Biochemist: The target is a DUF2147 domain-containing protein from Acinetobacter.

Its sequence: MYRKFLKPISILGIALLSNYSFANIDPLIGKWRTIDERTGYSLSDIQISKMKDGSYKATIIEIRAAPGAPLVSTCTQCKGQFKNKPLVGFLTLYNLKASSKNKLEFSNGTYRDPKTGLEYKSHVRLSNNGKHLSLRNTLPNSTIGRNLTWVKY

The starting minibinder: SVLAGLSPFETLARFLERNAGSSDREFERAFAEEAGGEDGELVRRLAASGKLFSPAGRPERIAILDNLSPAQLERLRARFADEIEERLRED

Here is the predicted structure of the unmutated complex.
Amino acid sequence: MYRKFLKPISILGIALLSNYSFANIDPLIGKWRTIDERTGYSLSDIQISKMKDGSYKATIIEIRAAPGAPLVSTCTQCKGQFKNKPLVGFLTLYNLKASSKNKLEFSNGTYRDPKTGLEYKSHVRLSNNGKHLSLRNTLPNSTIGRNLTWVKY
Amino acid sequence: SVLAGLSPFETLARFLERNAGSSDREFERAFAEEAGGEDGELVRRLAASGKLFSPAGRPERIAILDNLSPAQLERLRARFADEIEERLRED
Repeated sequence: MYRKFLKPISILGIALLSNYSFANIDPLIGKWRTIDERTGYSLSDIQISKMKDGSYKATIIEIRAAPGAPLVSTCTQCKGQFKNKPLVGFLTLYNLKASSKNKLEFSNGTYRDPKTGLEYKSHVRLSNNGKHLSLRNTLPNSTIGRNLTWVKY
Repeated sequence: SVLAGLSPFETLARFLERNAGSSDREFERAFAEEAGGEDGELVRRLAASGKLFSPAGRPERIAILDNLSPAQLERLRARFADEIEERLRED
């Protein structure tokens, strides 16, 4: 009877360690580079994080100037409370929710343009390899909008 | 000095805001022509209803302006450069 307890504890310990190695990683959480479609340069970096309510937010964590252009560090075309708000720390995406139908899709987010403060309804698709985000941002009750691409780094 | 260092997008966005409540048929036609397609048709409808330069029209005009290429933005800015500078300097 005593012999069967000396080995099982060691085996159980190994099994517990093996179970912990399968922890899930949320592929949306992390750092992303924006692509400026007009110039092809990456002018900012984004941190995506998950809120207590399960929704996602995105905050600008770094900015850059395009070659030959001055650095734009504030929201110069924003109105009200965002007028001249610093771009580093700017909340550019919020209330984004995972789709129950497709784990690569996220919907009902609000994208706030850091240039203008204009708010769009945002639908986001994560690529199969987890390295690209496609954002479809449209004005409320409209098909007018723009596609953005963010690249994980 | 206010115009110094502004991109064509920033310049045109400020110009459109300062034209609130005014009618500029030449600029409206030029903007619609550069936008083209569905965006151009929306510019024409906003202009016809008097909303293109209004606060109510800001979401649509900014979204359409943001869809223009650098070359399109520069053509608009350059064509209306004197009017833009005069309007923005008044503040």

Structural biologist: Every complex here is modeled, and every binding outcome is predicted from those models rather than measured.

Biochemist: The first step mutates the binder with F9S/R14A. What happens?

Structural biologist: F9 rests on target T116, while R14 grazes target Q77. The pair is inferior to the start by the score. No reliable pose emerges; losing the aromatic packing may matter, but neither mutation is tested alone.

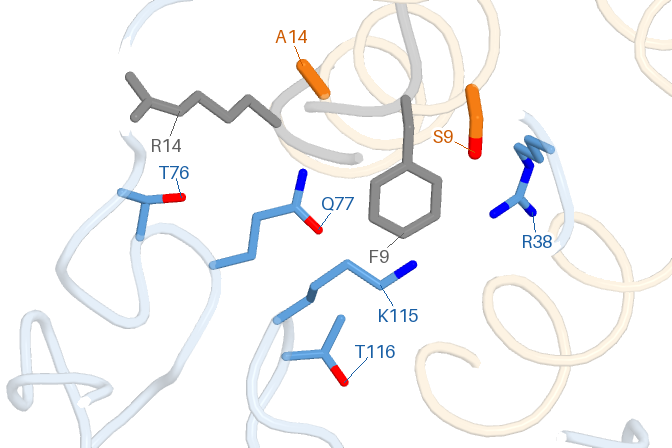
F9S/R14A near target Q77, K115 and T116, with old side chains gray, new ones orange and target residues blue. Throughout, dashed lines are the polar contacts of just the one model drawn; the discussion ignores those that don't recur across predictions.

Biochemist: What about L42T?

Structural biologist: L42, in helix 3, lies against target I144. By the score, threonine is far inferior, and the binder's placement becomes uncertain. In this background, a smaller, more polar side chain may cover that isoleucine too poorly.

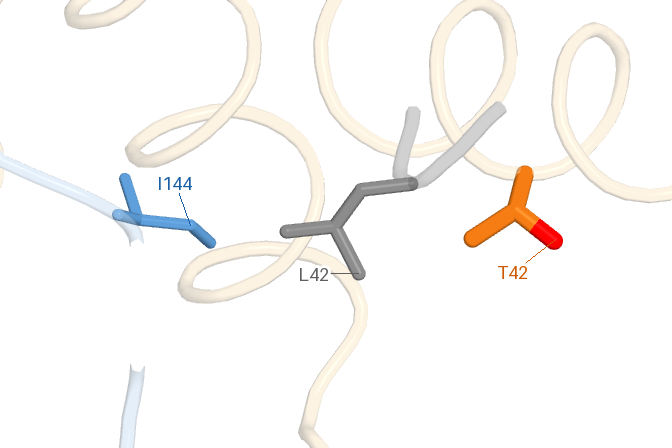
L42T overlaid on the earlier pose, beside target I144.

Biochemist: And E41R/I62L?

Structural biologist: E41 has no consistent target partner, whereas I62 sits against target T116 and L118. This variant is far inferior by the score, so the start remains the working design. Without a dependable complex, I cannot separate the charge reversal from the altered branching.

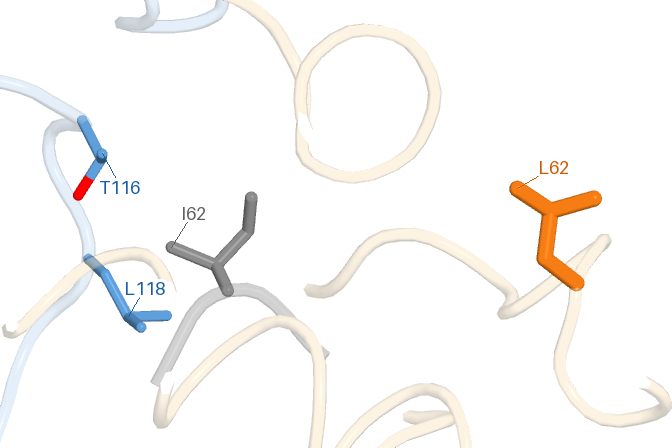
I62L overlaid on the earlier pose, with target T116 and L118.

Biochemist: How does E60L fare?

Structural biologist: E60, in helix 4, only brushes target L139. Leucine proves far inferior by the score and yields no trustworthy pose. So light a contact doesn't explain the loss, though the glutamate's charge or polarity may matter.

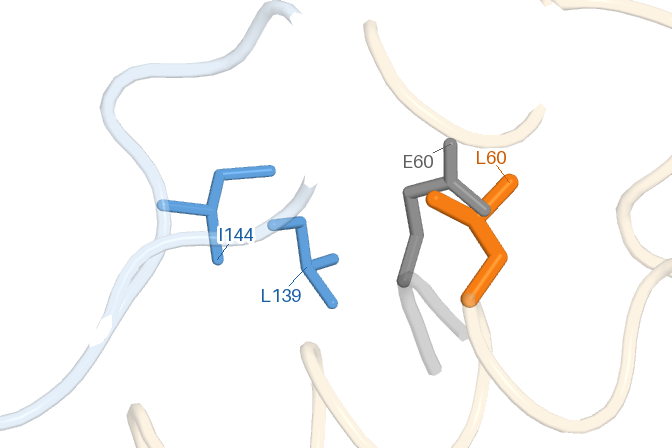
E60L placed on the earlier pose, near target L139 and I144.

Biochemist: What does A71E do?

Structural biologist: A71, in helix 5, makes no lasting contact with the target. The score is essentially level, and the mutation is not kept. Glutamate finds no partner either, which probably explains the indifference.

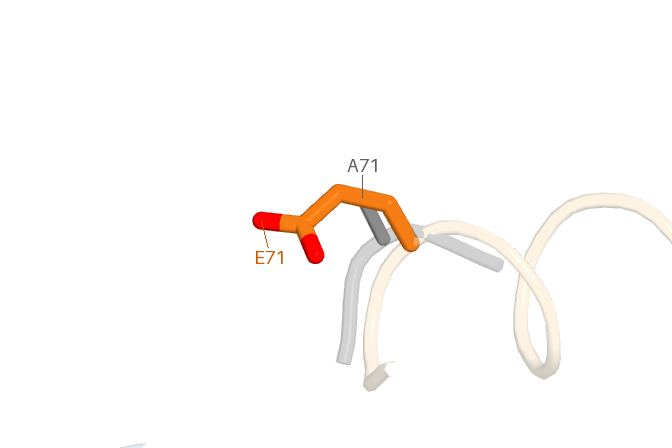
A71E, with no target residue close enough to draw.

Biochemist: And G57A?

Structural biologist: G57, in helix 4, also lacks a steady target contact. Alanine is superior by the score and enters the working design. It stays off the target too, but binder E38 gains a hydrogen bond to target T143, and binder E60 now leans on target I144. Alanine favors helices more than glycine does, so it may steady this central interface helix.

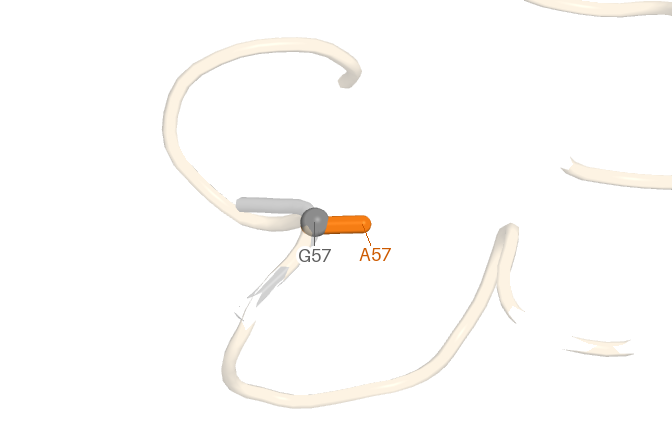
G57A, with no target residue within drawing range.

Biochemist: What comes of R58F/S69W?

Structural biologist: R58 hydrogen-bonds to the backbone of target Q77 and lies along target K79, despite their like charges. S69, in a loop, skims target R38. The result is far inferior to the working design by the score, with no convincing pose. Either the lost hydrogen bond or the added aromatic bulk could be responsible.

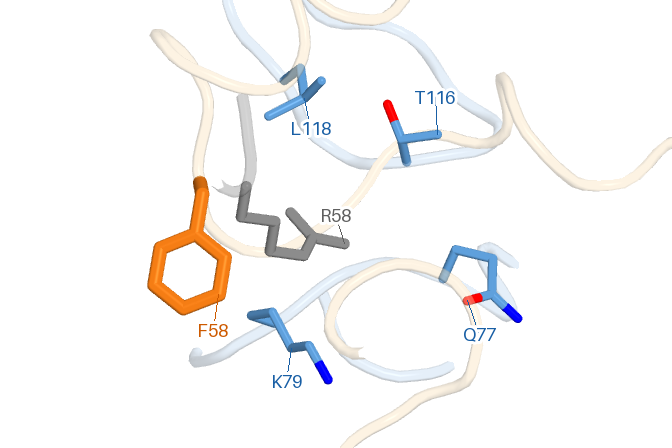
R58F placed on the earlier pose, among target Q77, K79, T116 and L118.

Biochemist: How about N67Q?

Structural biologist: N67 hydrogen-bonds to the backbone of target G145 and, through its own backbone, to target R38. The two designs are about even by the score, so asparagine stays. Glutamine preserves both bonds and packs against G145. Binder R58 gains a hydrogen bond to target T116's backbone, while binder E38 and D66 lose theirs to target T143 and R146, respectively. These shifts plausibly cancel.

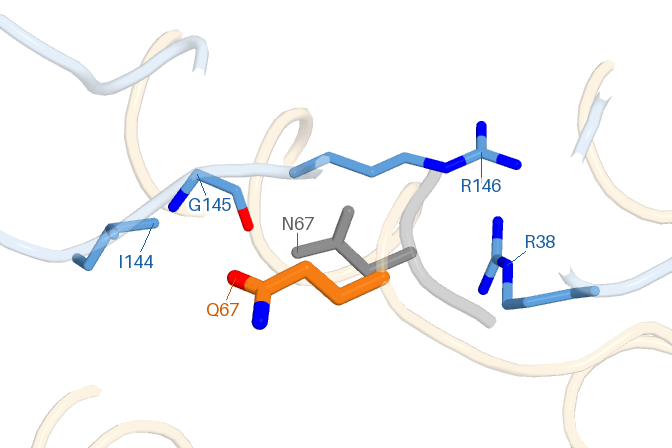
N67Q with target R38, I144, G145 and R146.

Biochemist: What happens with G5Y?

Structural biologist: G5 sits in a loop, just reaching the target's P70. By the score, tyrosine is inferior by a wide margin, and the binding arrangement is unresolved. The ring may not fit, or the loop may need glycine's flexibility.

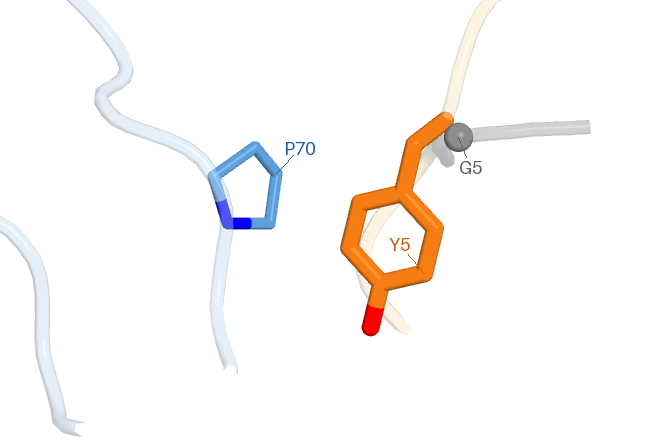
G5Y beside target P70.

Biochemist: And A63G?

Structural biologist: A63 nestles against target Y120 and L139. Glycine comes out far inferior by the score, without a reliable pose. Removing the methyl group probably costs both hydrophobic packing and stability in helix 4.

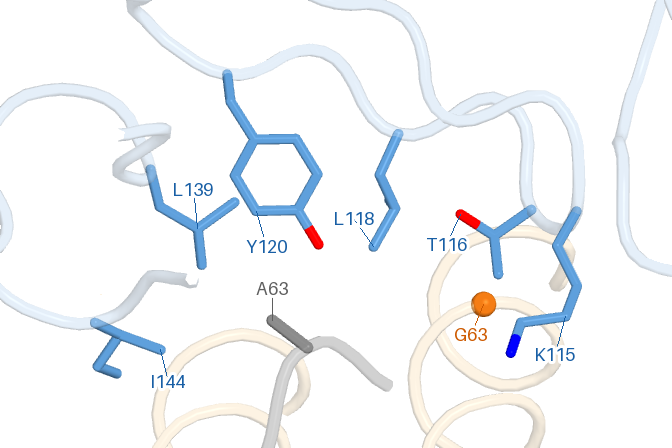
A63G overlaid on the earlier pose, with target residues including L118, Y120 and L139.

Biochemist: What does I62L do by itself?

Structural biologist: I62 still meets target T116 and L118. Leucine is superior by the score and joins G57A in the working design. It contacts only T116, and binder P59 loses touch with target L139, so the contacts don't explain the gain. Leucine's greater helix preference might. The earlier loss with E41R/I62L may therefore reflect E41R or the absence of G57A.

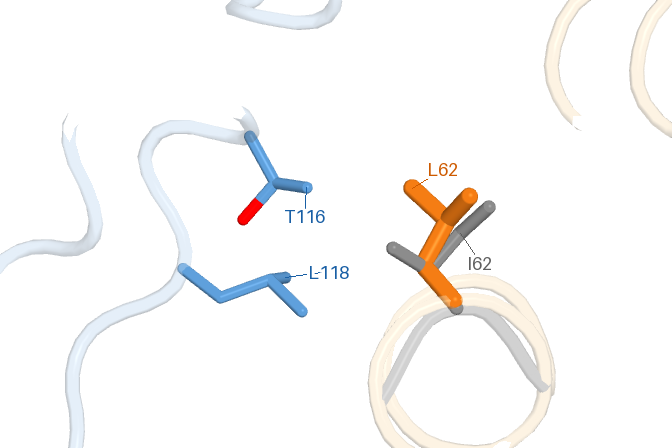
I62L beside target T116 and L118.

Biochemist: How does P59M compare?

Structural biologist: P59 rests against target L118. Methionine is inferior by the score. It reaches both target L118 and L139, but binder L62 comes away from target T116. Proline's compact, rigid ring may seat helix 4 better.

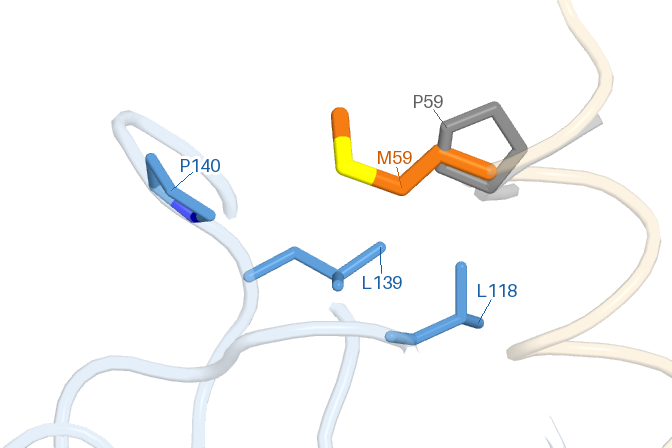
P59M with target L118, L139 and P140.

Biochemist: And E17D/P59Y?

Structural biologist: E17 forms a salt bridge with target K79, and P59 contacts target L118. The score marks this pair as far inferior, and no pose is dependable. Aspartate may be too short for the bridge, or tyrosine too bulky; their effects are not separated.

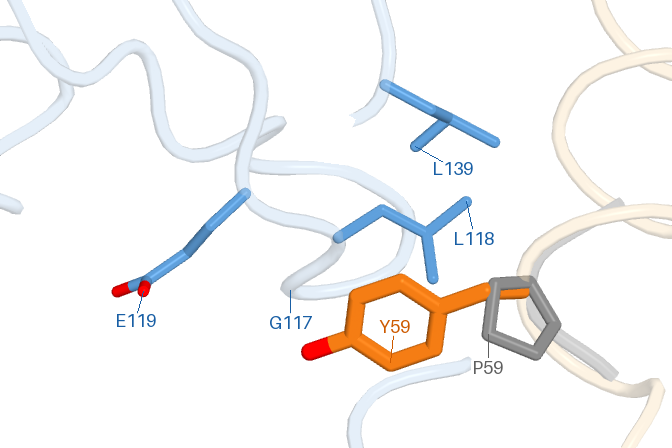
P59Y near target G117, L118, E119 and L139.

Biochemist: What about L42T/E83R?

Structural biologist: L42 contacts target I144, while E83, in helix 5, has no regular target partner. This step is superior by the score, and both mutations are carried forward. T42 only grazes I144 and R83 stays unengaged, so the contacts offer no explanation. Since L42T alone hurts the start badly, the difference presumably comes from E83R, the G57A/I62L background, or both.

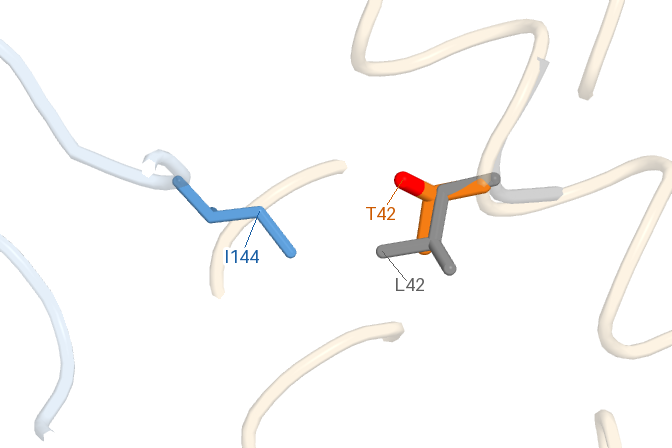
L42T next to target I144.

Biochemist: How does R58E/L62K turn out?

Structural biologist: R58 hydrogen-bonds to target Q77's backbone and lies against target K79; L62 touches target T116. By the score, the variant is inferior. E58 forms a salt bridge with K79, while K62 takes over the Q77 bond and meets target T116 and L118. Binder T42 settles onto target I144, but binder E10 and P59 lose their packing with target T76 and L118, respectively. Those losses, or the cost of partly burying a lysine, may outweigh the new charge pair.

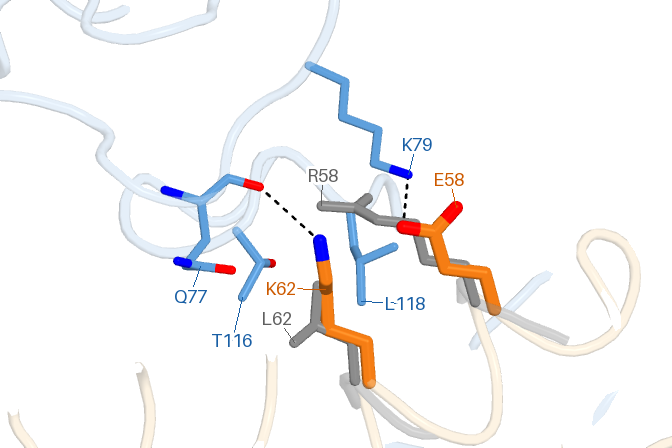
R58E/L62K with target Q77, K79, T116 and L118.

Biochemist: Which design ranks highest overall?

Structural biologist: The one carrying L42T/G57A/I62L/E83R. It is far superior to the start by the score, and its interface is confidently predicted.

Its sequence: SVLAGLSPFETLARFLERNAGSSDREFERAFAEEAGGEDGETVRRLAASGKLFSPAARPERLAILDNLSPAQLERLRARFADRIEERLRED

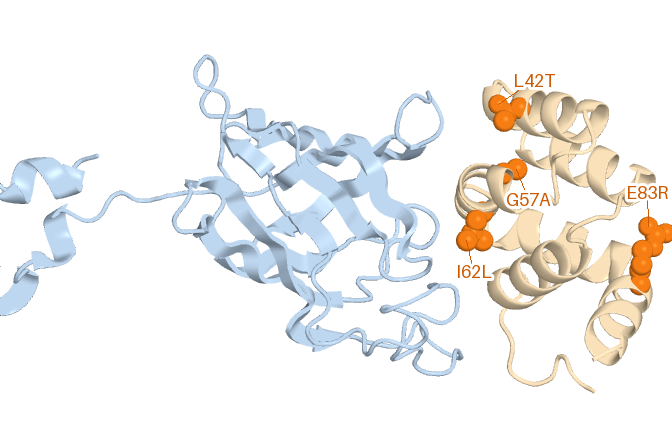
The whole final complex, with the target pale blue, the binder pale orange and side chains that differ from the start as orange spheres.

Biochemist: So what does this target want from a binder?

Structural biologist: The predictions favor a firm helix 4 with modestly sized nonpolar side chains: binder P59 on target L118, L62 on target T116, A63 on target Y120 and L139, and I64 on target I144. Binder E60 also lies against I144. From helix 1, F9 covers target K115 and T116, E10 meets target T76, and A13 meets target Q77, while binder P70 rests on target T39.

Acidic side chains suit the target's positive charges: binder D66 pairs with target K115 and R146, and binder E17 with target K79. Binder R58 and N67 supply hydrogen bonds to the target backbone at Q77 and G145, and binder E38 bonds to target T143.

Within the binder, the predictions prefer alanine to glycine at 57 and 63, and disfavor tyrosine at 5, methionine at 59 and leucine at 60. Replacing F9, E17 or R58 looks risky, though that evidence comes only from paired mutations. Threonine at 42 appears to suit some backgrounds only, so it is best judged alongside the rest of the sequence.